A tyrosine sits in the middle of a largely helical site on this acyl-CoA dehydrogenase from Pseudomonadota, with hydrophobic side chains beside it, lysines toward one end and acidic residues toward the other. The binder is a 69-residue miniprotein. All structures here are computed, and every effect on binding comes from a calculation rather than an experiment.

Target: MNTDHDTISMLRDAAQRYTADHYDFLERAQVLGQGPGFSARAWRDYADFGWLALRLPEDEGGIDADAAAIGVLMESAGSRLLLEPLLASAVLGTGLLLRQGSAAQRQAWLPRLADGSVKLAFAHEDDAGAACVWRDGRLTGAKIGVLHGDIADRVIVSARNQEGDTVLCMVAAGDLVCGGYRLVDGRGAARLRFEGSRAELLGEAGRPAQDAIALALDEAAVALCAEAYGVISSLVTITCGYLKIRKQFGKPIGTNQVLQHRMVDMYLLQEETRALASAAQEALVLPLAERERVVSGARAYIGAAVRRAANDAVQMHGGLGITEELDVSHYFRRAMTIDSLFGGRDQHMERFTEHALTAGQPGERQCVPM

Starting binder: MKVSDVLDVFEDFNEEGWKIIEYLMIVLAYLSKDKEEFKEKYEEVKNVLEEKGADDLVERLEKLYKKLI

This is the structural model for those sequences.
Amino acid sequence: MNTDHDTISMLRDAAQRYTADHYDFLERAQVLGQGPGFSARAWRDYADFGWLALRLPEDEGGIDADAAAIGVLMESAGSRLLLEPLLASAVLGTGLLLRQGSAAQRQAWLPRLADGSVKLAFAHEDDAGAACVWRDGRLTGAKIGVLHGDIADRVIVSARNQEGDTVLCMVAAGDLVCGGYRLVDGRGAARLRFEGSRAELLGEAGRPAQDAIALALDEAAVALCAEAYGVISSLVTITCGYLKIRKQFGKPIGTNQVLQHRMVDMYLLQEETRALASAAQEALVLPLAERERVVSGARAYIGAAVRRAANDAVQMHGGLGITEELDVSHYFRRAMTIDSLFGGRDQHMERFTEHALTAGQPGERQCVPM
Amino acid sequence: MKVSDVLDVFEDFNEEGWKIIEYLMIVLAYLSKDKEEFKEKYEEVKNVLEEKGADDLVERLEKLYKKLI
Repeated sequence: MNTDHDTISMLRDAAQRYTADHYDFLERAQVLGQGPGFSARAWRDYADFGWLALRLPEDEGGIDADAAAIGVLMESAGSRLLLEPLLASAVLGTGLLLRQGSAAQRQAWLPRLADGSVKLAFAHEDDAGAACVWRDGRLTGAKIGVLHGDIADRVIVSARNQEGDTVLCMVAAGDLVCGGYRLVDGRGAARLRFEGSRAELLGEAGRPAQDAIALALDEAAVALCAEAYGVISSLVTITCGYLKIRKQFGKPIGTNQVLQHRMVDMYLLQEETRALASAAQEALVLPLAERERVVSGARAYIGAAVRRAANDAVQMHGGLGITEELDVSHYFRRAMTIDSLFGGRDQHMERFTEHALTAGQPGERQCVPM
Repeated sequence: MKVSDVLDVFEDFNEEGWKIIEYLMIVLAYLSKDKEEFKEKYEEVKNVLEEKGADDLVERLEKLYKKLI
């Protein structure tokens, strides 16, 4: 199902306007310095706008939106450095519930996701030596790197059951041990430990979850590509603005042609990232091997692109001692975080290369400057 | 940000600047999803060059555009 063009355009305009008016750098700094590291006001506003419900079926208060609509929200998450759990709850948690949850579980939880009263996180990566196992309604083990695991009301956890199948289960925040911390970009994360925690299986007993997990992880990778585009877009904008100010005050900024080359390169990173993020969004409905190839190729490229753009922006801001470096440094930190989440650049390059070799064809729709 | 906004930061373009614009147009021809999007990018670049009075570069740009479509 494709979200129509008018809906996408309206969503983009609304997200851009809201974040420009209500998520400026000073407000973000206050959120980072206080409380749980996200804005409860902003989260309620997202819910009130229907953004948390976009993916839900129409009879559940959504519009059955596809990855392009979610991508619009993630662009804003990157362009304004949002701290709210859009990726963890609106993408991963909601996606897993929609695909793996029983009808009763969806009826119980989707309304709470839509109105923002419940935040989800996905705990997938086992701590070494502490693989999560589910037995008789109880979960034992540990998970690491759980994005927004410090603020989640409930956590969806991947585990092995007695038959050795991969399953998903849900654990209340009060029934686990949380070791919360901050990522380099200021968003929360956690190591989670489960000590015989009450854990409700998602879906009917015995249903393996490998395909739902694989798709959710690819959806997260696609969302990260859109977030990277938002970061690069802002880096281009603030760097152009900085150059205009330096030129207005008559300060030397190097040779004109060197700056022309660098700015054009940054602009092209923006456009290449936009194109690859769009291609990755479209690939989510393709057959598995092609989906994995396109998604990993885009994710690997965008990890390099967002870091390159952030490095170039810092270099072009260097040497004059004005406060723009504060803004640029936070975009740099987000770029590093995007590159490391849910399988970094190297892991995705490996998956892409594997599919390209077995398919016998290089990626045909890739614009990959090496 | 629009390609016109990026190029507008700079006062003029010499021969090295033309090579940069040529490179930009080639990559945009590849990245544009259809002829209409590419034409929009071309018009943005052309308008900036016209506003700067770079008539010889506008002529080169028109020739390059015809080759790329």

Below, residues numbered above 200 are the target's and the rest are the binder's. At the start, M1, V6 and V9 gather around C240, while V3 and V6 lean on the tyrosine, Y267. In the next loop, F10 covers L259, Q260 and M263, and E11 pairs with K247. Helix 2 lays I20, Y23, L24, V27 and L28 along V264, Y267 and L268, with L31 against E271 and E272. From helix 3, E37 and K41 form salt bridges to R274 and E271.

The first trial, V9H/L28V/L31F, comes out far behind in the prediction. V9 fits against C240, L243 and K244, whereas the more polar histidine leaves the first two and reaches G254. V28 hardly reaches Y267 or L268, and F31 trades E271 for A275. F10 also loses L259 and M263, so thinner hydrophobic packing is a likely cause.

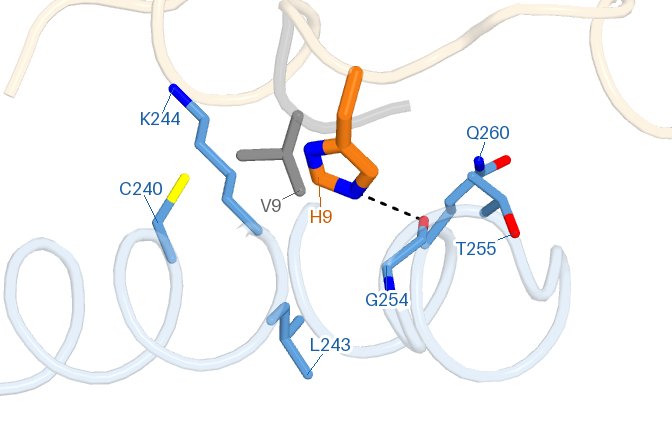
V9H near C240, L243, K244 and G254, with the old side chain gray, the new one orange and target residues blue. The close-ups each come from a single predicted structure, whose polar contacts are dashed; only those that persist from model to model count as bonds in the text.

With K2E/V9I, the modelled interface deteriorates. Position 2 only grazes Y267 with either charge. I9 keeps valine's partners and adds G254 and M263, but V6 leaves C240 and F10 leaves L259 and M263. The gain at position 9 may come at its neighbors' expense.

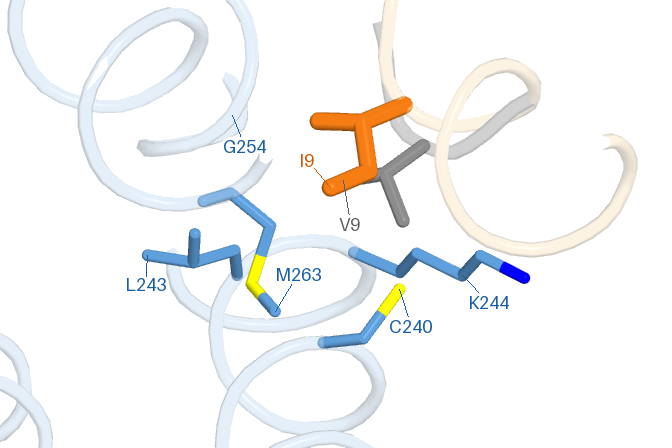
V9I among C240, L243, K244, G254 and M263.

F10L/E11T/E37M falls far behind in the prediction. Leucine keeps only Q260 of the ring's three partners. T11 and M37 are uncharged, so the salt bridges to K247 and R274 vanish, although M37 still touches R274. Any of these losses could contribute.

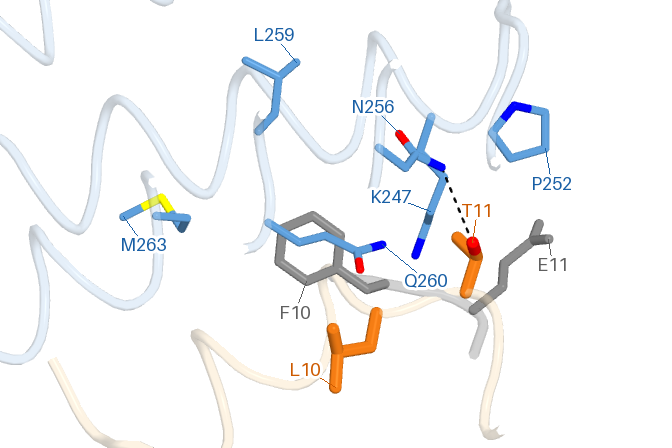
F10L and E11T near K247, L259, Q260 and M263.

Under F13N/L24Q/E37Q, the modelled interface deteriorates sharply. The binder cannot be placed reliably, so there are no new contacts to read. The swaps remove a ring from Q260, put a polar amide where leucine meets V264, Y267 and L268, and neutralize R274's partner.

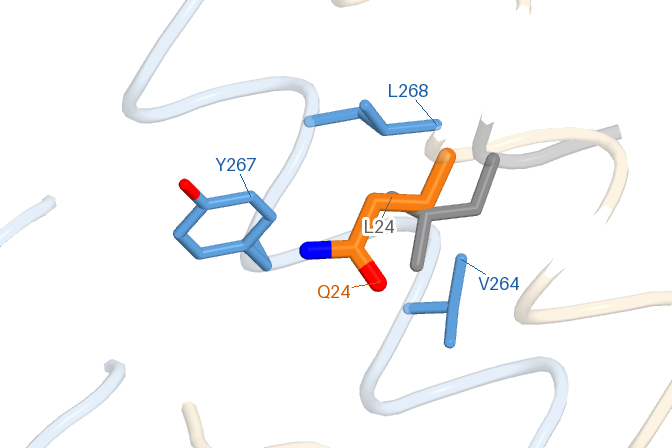
L24Q beside V264, Y267 and L268, with the variant laid onto the earlier design's pose.

D8E/L31V leaves the prediction about level. Position 8 has no lasting target contact with either acid, and the smaller V31 keeps E272 while losing E271. The starting sequence remains the working design.

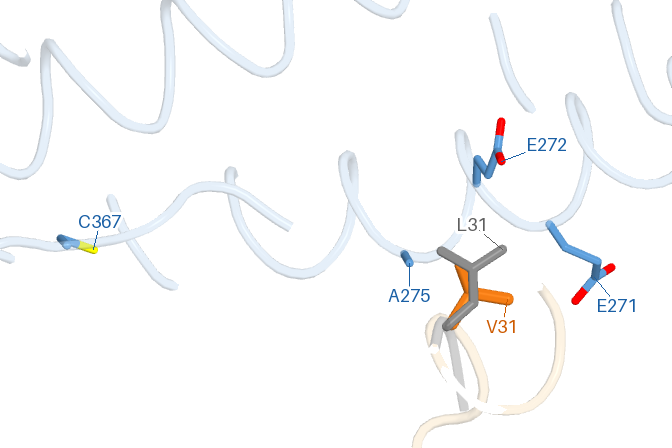
L31V near E271, E272 and A275.

Next, F13H/Y23F/L24I comes out far behind in the prediction, with no dependable binding position. The swaps look mild: a more polar ring replaces the one on Q260, position 23 loses a hydroxyl, and position 24 branches closer to the backbone. Both this trial and the F13N trial change positions 13 and 24, so their roles cannot be separated.

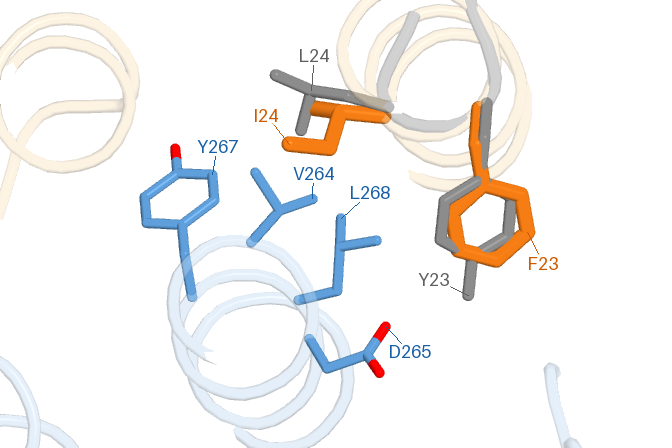
Y23F and L24I near V264, D265, Y267 and L268, with the variant laid onto the earlier design's pose.

With V3I/Y23K/Y30K, the modelled interface improves, and this becomes the working design. I3 rests on Y267 as valine does, and position 30 makes no stable contact either way. Where Y23 lies on V264 and L268, K23 forms a salt bridge with D265. That new charge pair is the most plausible source of the gain, though it is not tested alone.

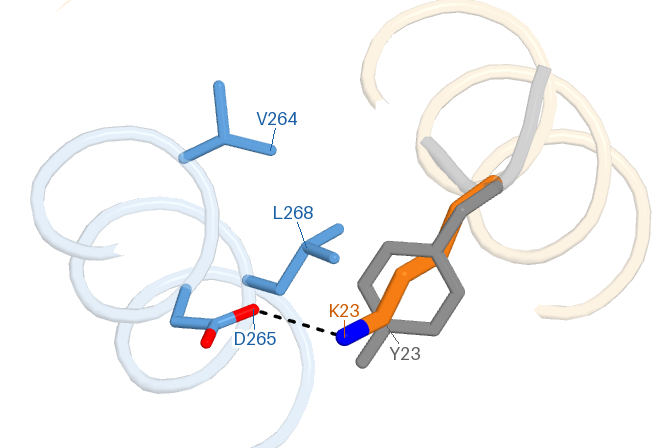
Y23K beside V264, D265 and L268.

The prediction puts F10L/E16A/K41R behind. L10 gains a backbone hydrogen bond to K247 but gives up L259 and M263. Alanine is too short to keep E16's packing on Q257 and hydrogen bond to H261. R41 exchanges a hydrogen bond to Y267 for a salt bridge to E271, which also brings its positive charge near R274.

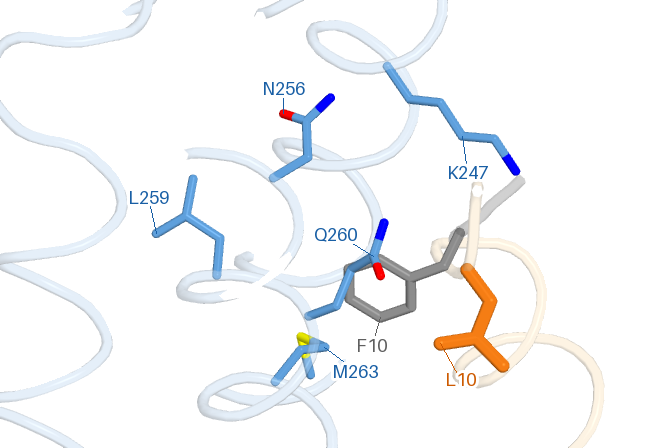
F10L near K247, L259, Q260 and M263.

D8Y/V9I/D12N makes little predicted difference and is not kept. Y8 finds no steady partner, I9 touches the same three residues as valine, and N12 trades a backbone hydrogen bond to Q260 for contact with T255. Isoleucine therefore seems tolerable at position 9, at least in this company.

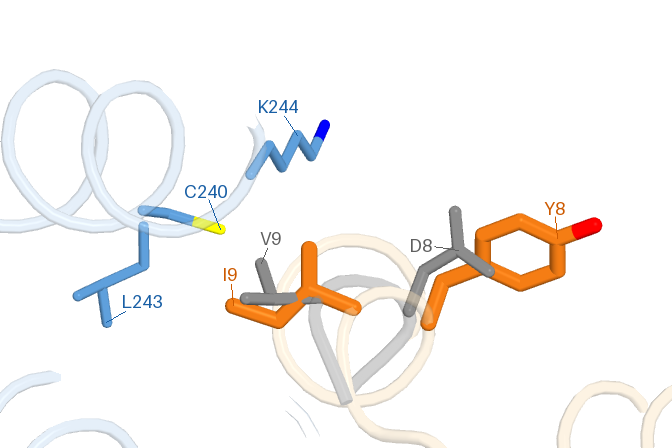
V9I and D8Y near C240, L243 and K244.

For F10L/L28Y, the modelled interface deteriorates badly. Y28 turns a marginal contact into packing on Y267 and E271, with a hydrogen bond to Y267. However, L10 again abandons L259 and M263, and V6 and V9 both leave C240. Every variant carrying F10L loses ground, which suggests that the larger ring helps seat this end of the binder.

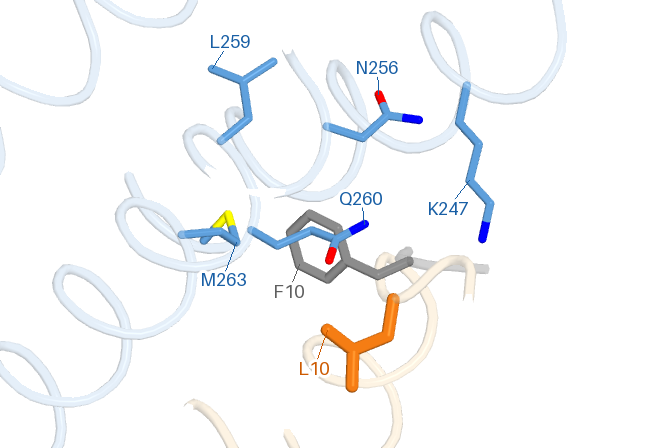
F10L beside K247, L259, Q260 and M263.

L7N/L28F/K41R lands far behind in the prediction, and no trustworthy arrangement of the complex emerges. Beforehand, L7 only brushes V264, L28 brushes Y267 and E271, and K41 hydrogen-bonds to Y267. A polar residue at 7 might disturb the binder's own packing, or the two larger side chains might crowd Y267, but no contacts settle it.

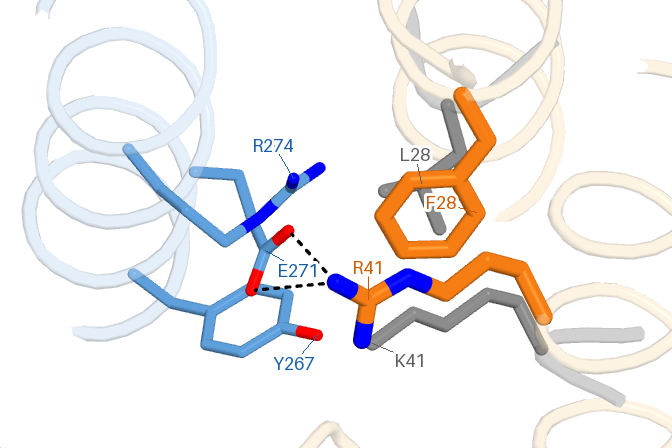
K41R and L28F near Y267, E271 and R274.

I3P/D56K comes out behind in the prediction. P3 still touches Y267, and position 56 stays off the interface. Two hydrogen bonds disappear, from M1's backbone to Q270 and from K41 to Y267. Proline's rigid backbone may shift the binder's N-terminus.

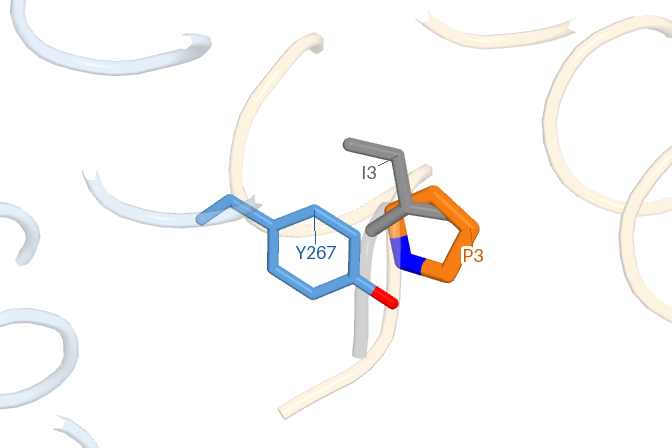
I3P against Y267.

The modelled interface deteriorates with I3L/I20R. L3 keeps Y267. R20 gains a salt bridge to D265 and keeps H261, but loses isoleucine's packing on Q260 and V264, and M1's bond to Q270 also goes. Since K23 already pairs with D265, a second cation may not repay the lost hydrophobic contact.

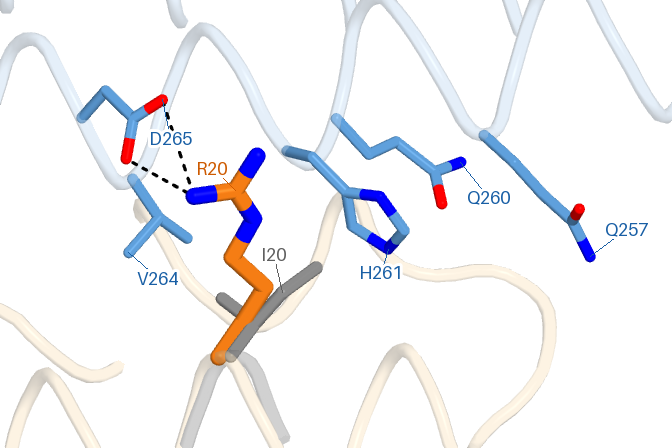
I20R near Q260, H261, V264 and D265.

D5E/L31V comes out ahead in the prediction and becomes the working design. E5 only skims C240 and K244. V31 keeps E271 and E272 and adds A275, perhaps because a compact side chain lets the helix settle closer. L31V is neutral alongside D8E in the earlier background, so context seems to matter, and neither swap can claim the gain alone.

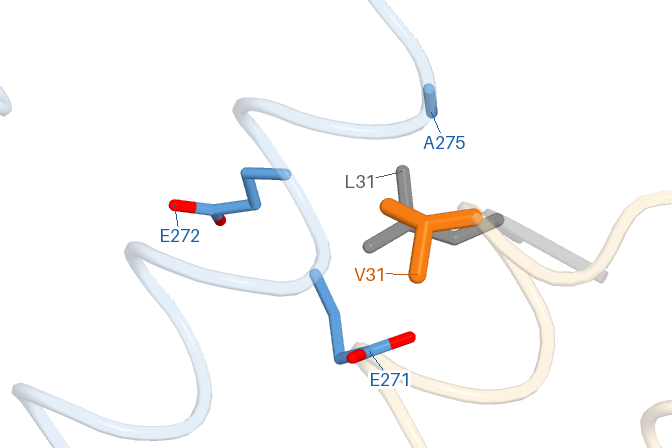
L31V against E271, E272 and A275.

On K2E/G17S/L24A, the modelled interface improves, and all three swaps are carried forward. Position 2 remains peripheral. Where glycine scarcely meets Q257, serine hydrogen-bonds to Q260. A24 keeps only L268 of leucine's three partners, but L28 now rests on Y267, E16's backbone bonds to H261 and V9 regains C240. The smaller residue may let helix 2 reseat, and evidently leucine is not required there.

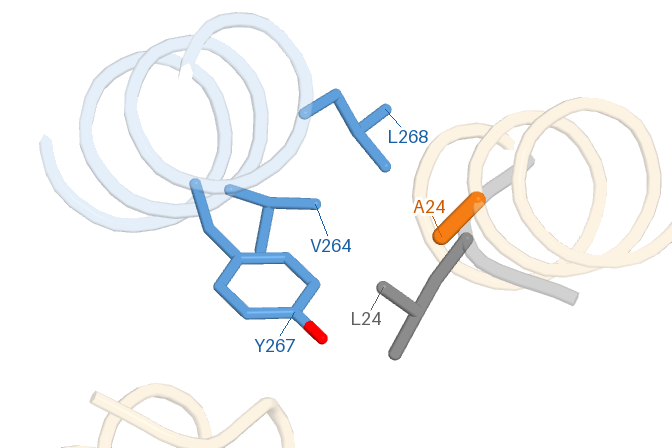
L24A beside V264, Y267 and L268.

I3V/E5D/K23Y, which restores three starting residues, slips behind in the prediction. V3 still meets Y267, and neither acid at position 5 holds a contact. Y23 keeps L268 but cannot replace the salt bridge to D265, which supports the case for lysine without isolating it.

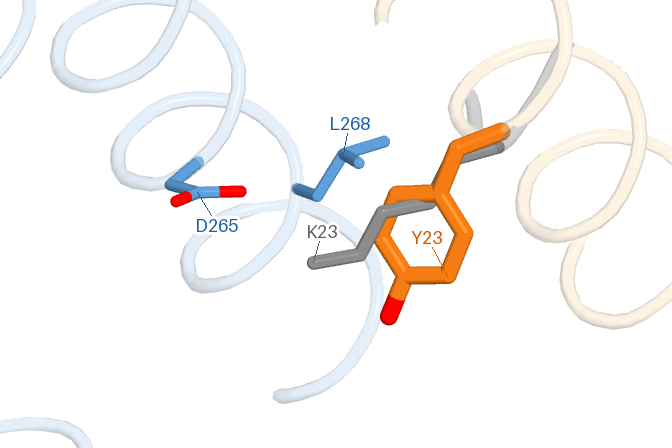
K23Y near D265 and L268.

The best design overall carries K2E/V3I/D5E/G17S/Y23K/L24A/Y30K/L31V. It comes out far ahead of the start in the prediction, with a confidently modelled interface.

Final binder: MEISEVLDVFEDFNEESWKIIEKAMIVLAKVSKDKEEFKEKYEEVKNVLEEKGADDLVERLEKLYKKLI

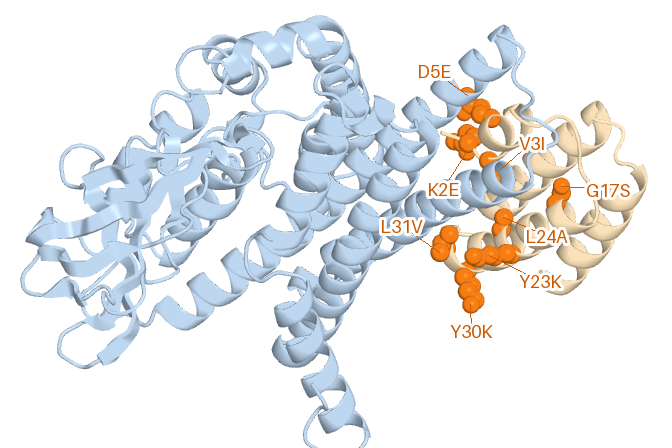
The final complex, with the target pale blue, the binder pale orange and side chains that differ from the start shown as orange spheres.

For this target, the predictions favor hydrophobic coverage of the patch from C240 to M263 by M1, V6, V9 and an aromatic F10. They also favor isoleucine at 3 against Y267 and at 20 against H261 and V264. Further along helix 2, small to medium aliphatic residues (A24, V27, L28 and V31) suit the stretch from Y267 to A275. The favored polar contacts are a lysine at 23 for D265, a serine at 17 for Q260, and glutamates at 11 and 37 for K247 and R274.

The swaps to avoid, though each is seen only in combination, are histidine at 9, leucine at 10, proline at 3, arginine at 20 or 41, aromatic rings at 28, and changing F13 and L24 together. In these models, a new hydrogen bond or salt bridge tends to pay only when the surrounding hydrophobic packing largely survives.